Redesigning a nanobody against ribonuclease 3

Target, the RNase III domain of Azorhizobium caulinodans ribonuclease 3: FAALEARLGHSFADRSHLVLALTHISSVKGQAVRVRSYQRLEFLGDHVLGSVVSHMLYAAFPKAEEGELSRRLAELVREEACAEVAQDMGLGPYLRLGPGEAQSGARQRRAILADVAEAVVAAVYLDGG

Starting nanobody: QLQLVESGGGLVQAGGSMRLSCAASGSAVFYVDGWHRQAPGKQRELVAAIVRHLLNYDDSVKGRFTISRDNTKNTVYLQMNSLKVEDTAVYYCARTVYTVFGPETYWGQGTQVTVSS

Structure prediction before any mutation:
């Protein structure tokens, strides 16, 4: 994980959050599969990401009204943008998938990569930072 | 560690053009690249900023300056046209990285631009 942590700009004190963020539901067996995969982290990460990007836009565009800031936020955090972030960070190789999903090309699937990007943001947030 | 290195400054006649470059070392996910300038005896001021395709310019340089970015070279440019004596300053590139822990700004060492009449 050291190479991934370097690309993230964060060294985890507890890598369990990072491992969970990289765990697709297809790789988990038994009960409570949605709790033992990245779904809850994705939920948190959506809101944390919105906060981080909103701060960036607020500071970078001091003359823009809130409606314009909202439109720019939506553009920067939409599925396509999050998938590109995940690709640039090289998240695909670290993703834990079931064999069927791995064989179907899920490591490159934009919807999955976008969800994982949000989950990783949540993992960084919870590690405290 | 993120480091920024400016180049391209120097002496130019009023009405002329000049391009500044800023090569970044290191990576970040959410960040703003910008150019700032500081004239003698004045405070450092924002000239232009870029977030992906979204651009912001100070009113004093609108229509004359263009900020752009080459992602393959991790390099930010400032194209300065129709230069005025008032544009004389030390120009600094900056990257402000936004994380869940807040912003952090990294600065280059600065490059002098002198516009002669």
């Amino acid at each position: 994980f050291a190479a991934l942590e370097a690309r993230l700009g964060h060294s985890f004190a507890d890598r369990s959050h990072l491992v969970l963020a990289l765990t697709h539901i297809s790789s988990v067996k038994g009960q409570a599969v949605r709790v033992r995969s990245y779904q809850r982290l994705e939920f948190l990460g959506d809101h944390v990401l919105g906060s981080v990007v909103s701060h960036m836009l607020y500071a970078a565009f001091p003359k823009a009204e809130e409606g314009e800031l909202s439109r720019r936020l939506a553009e920067l955090v939409r599925e396509e943008a999050c998938a590109e972030v995940a690709q640039d960070m090289g998240l695909g190789p670290y993703l834990r998938l079931g064999p069927g999903e791995a064989q179907s090309g899920a490591r490159q699937r934009r919807a999955i990569l976008a969800d994982v990007a949000e989950a990783v943001v949540a993992a960084v947030y919870l590690d405290g930072g | 560690q993120l480091q920024l290195v400016e180049s391209g400054g120097g002496l130019v006649q009023a009405g002329g053009s000049m391009r500044l470059s800023c090569a970044a070392s290191g990576s970040a996910v959410f960040y703003v690249d910008g150019w700032h300038r500081q004239a003698p005896g004045k405070q450092r001021e924002l000239v232009a900023a870029i977030v992906r395709h979204l651009l912001n310019y100070d009113d004093s340089v609108k229509g004359r300056f263009t900020i752009s970015r080459d992602n393959t070279k991790n390099t930010v440019y400032l194209q300065m046209n129709s230069l005025k004596v008032e544009d004389t300053a030390v120009y600094y590139c900056a990257r402000t990285v936004y994380t869940v822990f807040g912003p952090e700004t990294y600065w280059g060492q600065g490059t002098q631009v002198t516009v002669s009449s």

The target site is largely helical, with a hydrophobic patch around Leu49, Val52, Val53 and Met56. It also includes charged Glu75 and Glu84, and loops at Phe61 to Lys63 and Gly128 to Gly129. Numbering runs sequentially along each chain, without an antibody scheme. However plausible they look, all structures and binding effects here are computed, not measured. The starting nanobody is the first running best.

1. Would the p.Asn56Leu variant hurt the binder's grip on the target? Yes, it is predicted to weaken binding greatly. In CDR2, Asn56 hydrogen-bonds to the backbone of target Ala60 and rests against Phe61. Leucine keeps the Phe61 contact but cannot make the bond, and framework Asp59 loses its salt bridge to target Lys63. This spot may suit a small polar residue better.

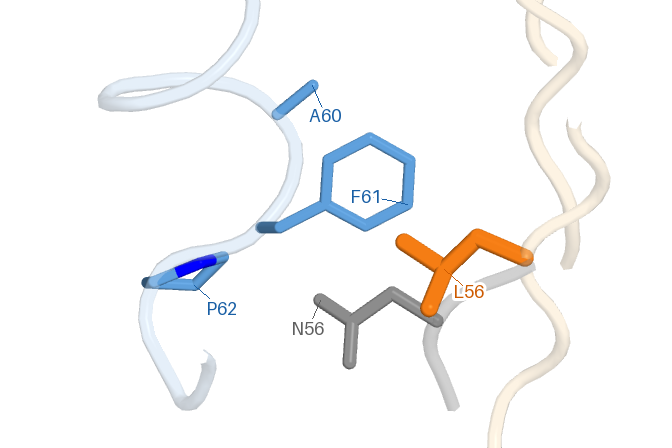
Binder p.Asn56Leu, old side chain gray and new orange, with target Ala60, Phe61 and Pro62 in blue. Only one of the repeated predictions is pictured each time, with dashes for its possible hydrogen bonds; the text follows the consensus of the predictions, so the two can differ.

2. What do p.Phe30Leu, p.Tyr31Pro, p.Val51Thr and p.Phe101Met do to affinity? They sharply lower predicted affinity, leaving no reliable placement for the binder. Beforehand, CDR1's Phe30 meets target Leu49 and Val53, and CDR2's Val51 meets target Met56 and Phe61. Weakening these hydrophobic contacts could matter, but no single replacement can be blamed.

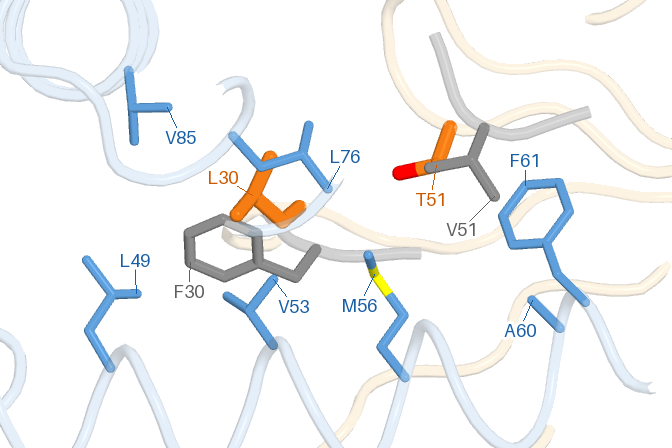
Binder p.Phe30Leu and p.Val51Thr with target Leu49, Val53, Met56 and Phe61.

3. Is the variant with p.Ser27Arg, p.Phe30Trp, p.Leu54Arg and p.Tyr98Asn stronger or weaker than the running best? Much weaker, by prediction. Originally, CDR2's Leu54 lies against target Phe61 and Arg72, and CDR3's Tyr98 against target His55 and Met56. The variant's position is too uncertain to show what becomes of these contacts.

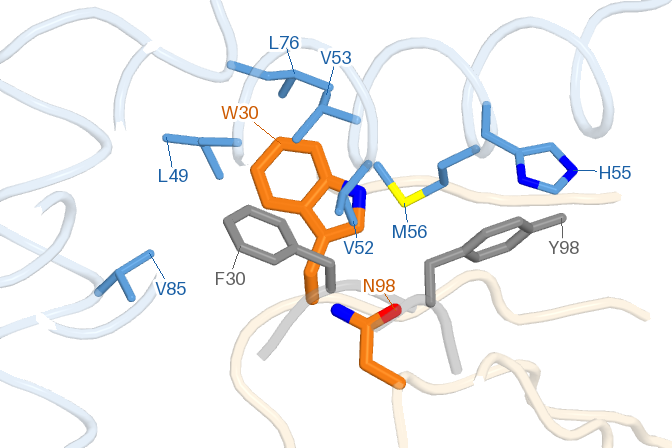
Binder p.Phe30Trp and p.Tyr98Asn, overlaid on the earlier pose, with target Leu49, Val53, His55 and Met56.

4. Does the variant with p.Arg52Asn, p.Asn56Asp and p.Phe101Arg hold on as well as before? Yes, about as well in the model, and it is not kept. Binder Asn52 still meets target Leu76. Binder Asp56 lacks the bond to target Ala60, while CDR3's Arg101 gains one to the backbone of target Gly129, possibly compensating.

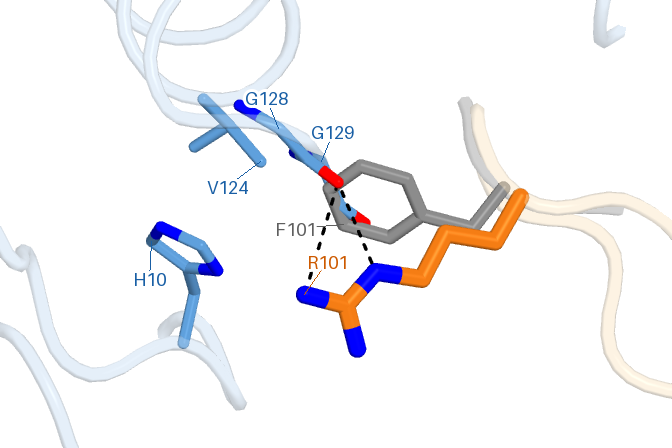
Binder p.Phe101Arg with target Val124, Gly128 and Gly129.

5. Does p.Phe101Asn hurt or help binding? Neither is predicted, so the running best stays. Asparagine only grazes target Gly128 and Gly129, where the ring lay. Meanwhile binder Phe30 reaches target Met56, and binder Arg52 bonds to the backbone of target Leu76. The ring seems dispensable in this setting.

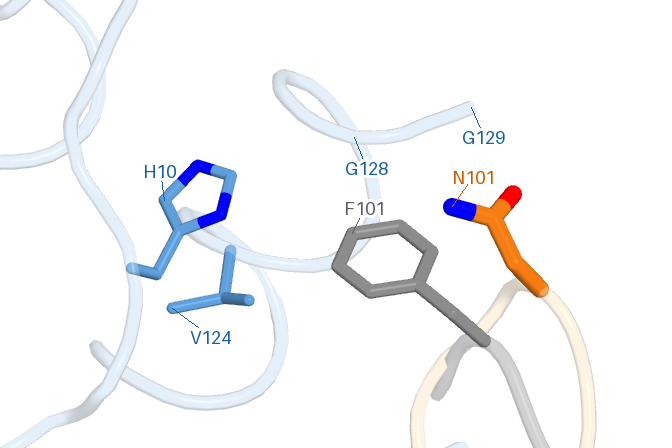
Binder p.Phe101Asn with target Val124, Gly128 and Gly129.

6. Would swapping the running best for the variant with p.Phe30Asn, p.Tyr31Trp, p.Asn56Arg and p.Tyr98Ser improve our hit? No, a large setback is predicted, and no dependable complex emerges. Removing the rings that cover target Leu49, Val53, His55 and Met56 is a plausible cause, though the other replacements may contribute.

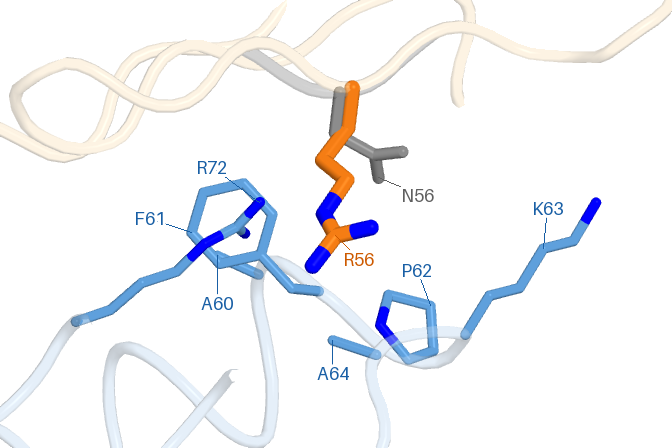
Binder p.Asn56Arg, overlaid on the earlier pose, with target Ala60, Phe61 and Lys63.

7. Would p.Phe30Tyr, p.Phe101Pro and p.Pro103Tyr hurt the binder's grip? No, they are expected to improve it, and this becomes the running best. Binder Tyr30 keeps target Leu49 and trades Val53 for Val52, Met56 and Val121. In CDR3, Pro101 meets target Tyr125 and Tyr103 retains target His55. Binder Leu46 and Ala49 also reach target Pro62 and Ala60, respectively. Broader hydrophobic coverage may explain the gain, which belongs to the whole set.

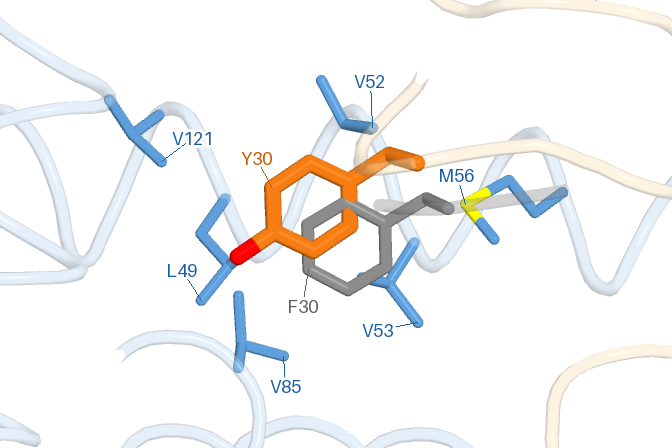
Binder p.Phe30Tyr with target Leu49, Val52, Met56 and Val121.

8. What does p.Val100Pro do to affinity? It raises predicted affinity and is carried forward. CDR3's Val100 touches target Val52 and Tyr125 and shares a backbone hydrogen bond with Gly129. Proline instead meets target Val124 and Gly128, while binder Tyr30 gains target Val53. Its ring may steady the loop enough to outweigh the lost bond and binder Tyr98's departure from target His55 and Met56.

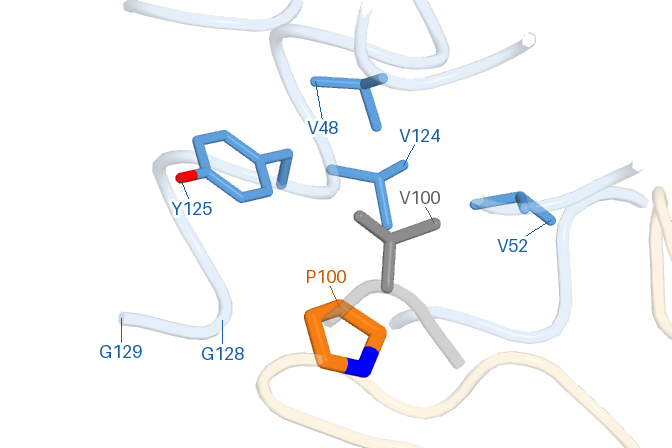
Binder p.Val100Pro with target Val52, Val124, Tyr125, Gly128 and Gly129.

9. Is the variant with p.Ala28Gln, p.Tyr30Ile, p.Arg52His and p.Thr96Gln a stronger or weaker binder? It is computed to be far weaker. Binder Ile30 reaches only target Val52 and Met56, giving up Leu49, Val53, Val85 and Val121. Binder His52 lacks the salt bridge that arginine now makes with target Glu84. Either loss could matter, and the glutamines offer little contact in return.

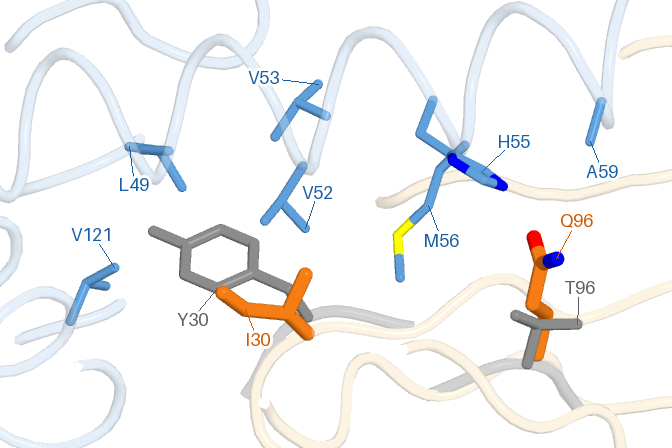
Binder p.Tyr30Ile and p.Thr96Gln with target Leu49, Val52, His55 and Met56.

10. Does the variant with p.Tyr30Phe, p.His53Gly, p.Pro100Val and p.Tyr103Pro hold on as well as before? No, its modelled hold is far poorer. Glycine removes the hydrogen bond and packing between CDR2's His53 and target Glu75, and the bridge to target Glu84 also goes. Binder Phe30 stays on the hydrophobic patch, so the polar losses and the removal of Pro100 are likelier causes.

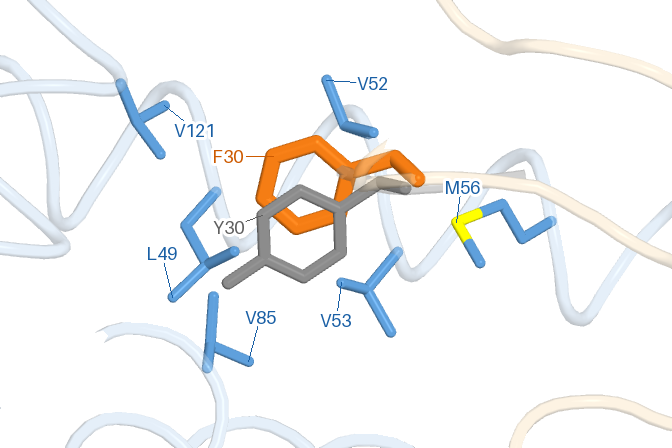
Binder p.Tyr30Phe with target Leu49, Val52, Met56 and Val121.

11. Does p.Tyr30Phe alone hurt or help? Neither, by prediction, and Tyr30 stays. Phenylalanine keeps target Leu49, Val52 and Val121 while releasing Val53 and Val85. The hydroxyl appears to add little, which cautions against crediting tyrosine for the gain in variant 7.

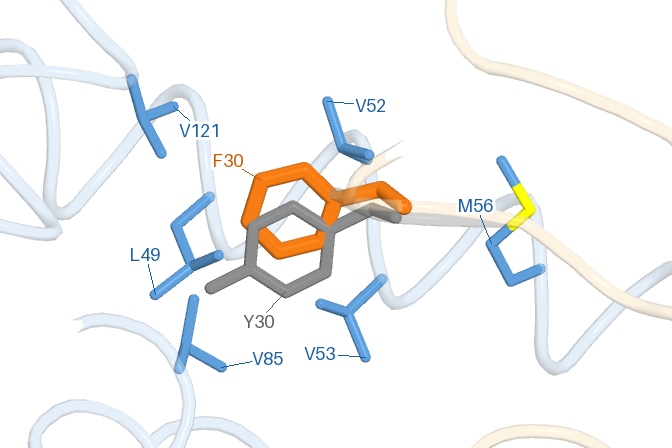
Binder p.Tyr30Phe with target Leu49, Val52, Val53, Val85 and Val121.

12. Would swapping the running best for the p.Arg52Pro variant improve our hit? No, the prediction is a severe setback. Proline loses both the packing against target Leu76 and the bridge to Glu84. Neighbouring binder His53 switches from target Glu75 to Glu84, and binder Leu54 leaves target Phe61. Since asparagine is tolerated here in variant 4, distortion of CDR2 may matter more than charge alone.

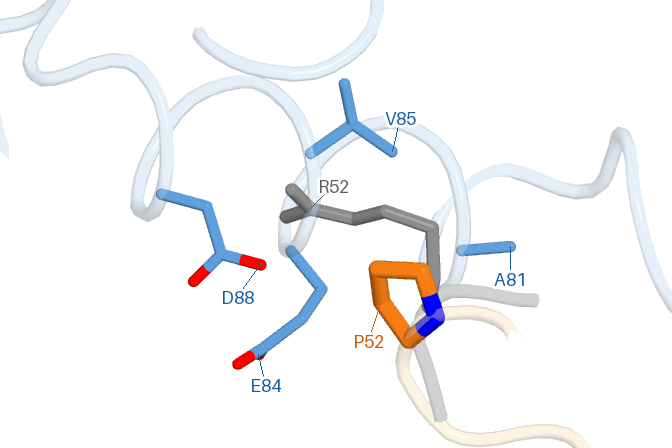
Binder p.Arg52Pro, the old binder overlaid on the new pose, with target Ala81, Glu84 and Val85.

13. Would p.Tyr30Phe, p.Pro100Val and p.Gly102Thr hurt the binder's grip? Yes, weaker binding is expected. Binder Val100 meets target Val48, Val52 and Tyr125 in place of Val124 and Gly128, while binder position 102 makes no lasting contact either way. Since Phe30 alone is neutral, the cost plausibly lies in CDR3, from losing proline's rigidity or glycine's freedom.

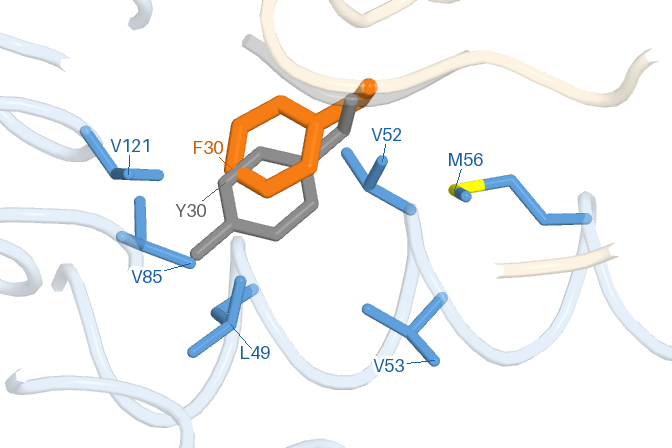
Binder p.Tyr30Phe with target Leu49, Val52, Met56 and Val121.

14. What does p.Ser27Tyr do to affinity? It leaves predicted affinity about unchanged and is not kept. Both residues at this CDR1 position lean on target Arg7, so the larger side chain finds no new partner.

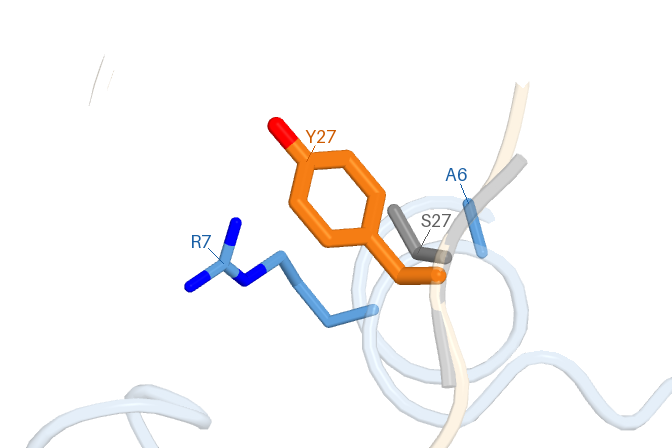
Binder p.Ser27Tyr with target Ala6 and Arg7.

15. Is the p.Tyr31Trp variant stronger or weaker than the running best? Neither, it is modelled about on par, and Tyr31 stays. Either ring only brushes target Met56. A new backbone hydrogen bond between binder Val29 and target Leu8 brings no evident benefit.

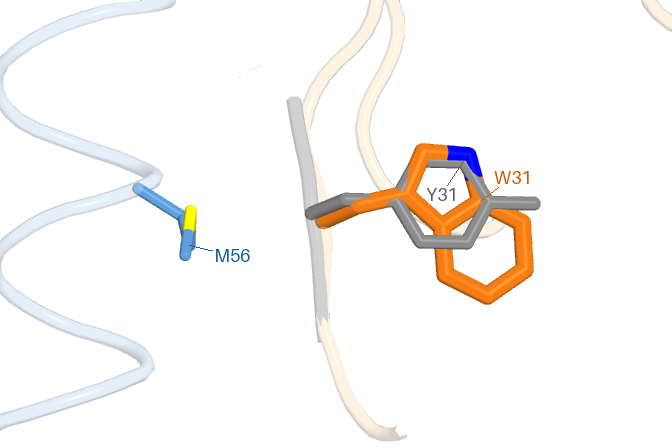
Binder p.Tyr31Trp with target Met56.

16. Does the variant with p.Tyr98Phe, p.Thr99Met, p.Pro101Phe and p.Tyr103Ser hold on as well as before? Yes, and even better by prediction, making it the running best. Binder Phe98 moves from target Val52 to His55, Met56 and Ala59, and binder Met99 gains target Gly129. Binder Phe101 covers target Tyr125, Gly128 and Gly129, bonding backbone to backbone with the last. Although binder Ser103 only skims target His55, binder Pro100 trades target Gly128 for Val48, Val52 and Gly129. CDR3 seems to fit better as a whole, with no replacement individually proven.

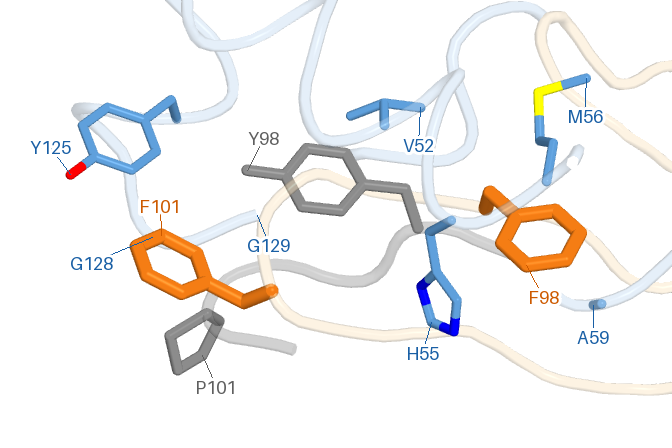
Binder p.Tyr98Phe and p.Pro101Phe with target His55, Met56, Ala59, Tyr125 and Gly129.

17. Does p.Pro100Trp hurt or help? It hurts predicted binding badly. Despite its size, tryptophan keeps only target Val48 and Tyr125, losing Val52, Val124 and Gly129. Binder Met99 and Phe101 also lose their packing against target Gly129 and Tyr125, respectively, suggesting that the bulky ring unseats the loop.

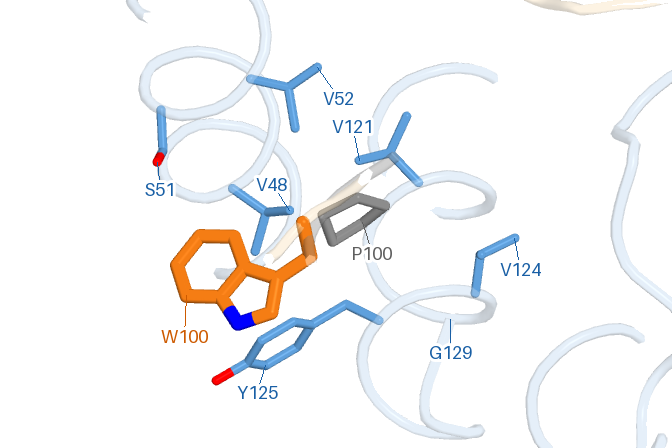
Binder p.Pro100Trp with target Val48, Val52, Val124 and Tyr125.

18. Would swapping the running best for the variant with p.Tyr30His, p.Leu55Phe, p.Asn56Asp and p.Phe98Thr improve our hit? No, it is a large computed setback. Binder His30 retains only target Leu49 and Val52, and binder Thr98 gives up target Met56 and Ala59. Binder Asp56 loses the bond to target Ala60, although the backbone of binder Phe55 gains one to target Arg72. With Asp56 tolerated in variant 4, reduced hydrophobic coverage is the likelier explanation.

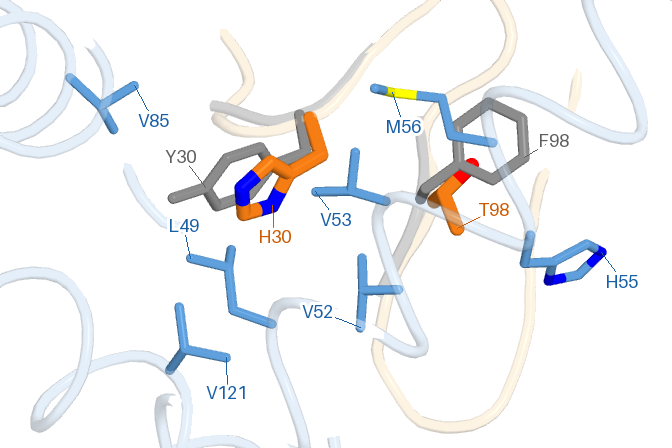
Binder p.Tyr30His and p.Phe98Thr with target Leu49, Val52, His55 and Met56.

The overall best is variant 16, which builds on variants 7 and 8 and is predicted to bind far better than the start. Its net replacements are p.Phe30Tyr, p.Tyr98Phe, p.Thr99Met, p.Val100Pro and p.Pro103Ser, and its interface is modelled with confidence.

Final nanobody: QLQLVESGGGLVQAGGSMRLSCAASGSAVYYVDGWHRQAPGKQRELVAAIVRHLLNYDDSVKGRFTISRDNTKNTVYLQMNSLKVEDTAVYYCARTVFMPFGSETYWGQGTQVTVSS

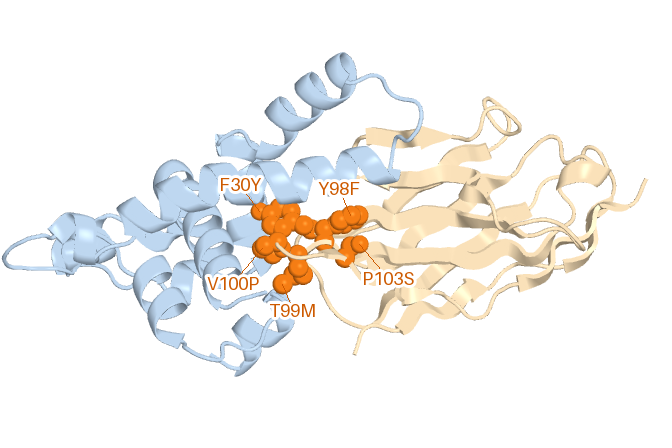
The final complex, target pale blue and binder pale orange, with side chains that differ from the start as orange spheres.

Against this target, the predictions favor tyrosine or phenylalanine at binder position 30, covering the hydrophobic patch around target Leu49, Val52 and Val121. In CDR3 they favor a compact proline at 100, against target Val48, Val52, Val124 and Tyr125. Its hydrophobic neighbours Phe98, Met99 and Phe101 extend the contact from target His55 to Gly129, though their support comes only as a group with Ser103.

In CDR2, the favored arrangement is more polar: binder Arg52 pairs with target Glu84, binder His53 with target Glu75, and a small polar residue at binder position 56 sits by target Ala60 and Phe61. The predictions argue directly against binder Pro52, Leu56 and Trp100. Less directly, they discourage glycine at 53 and small or more polar substitutes for the rings at 30 and 98. Larger rings at binder positions 27 and 31 bring no expected gain.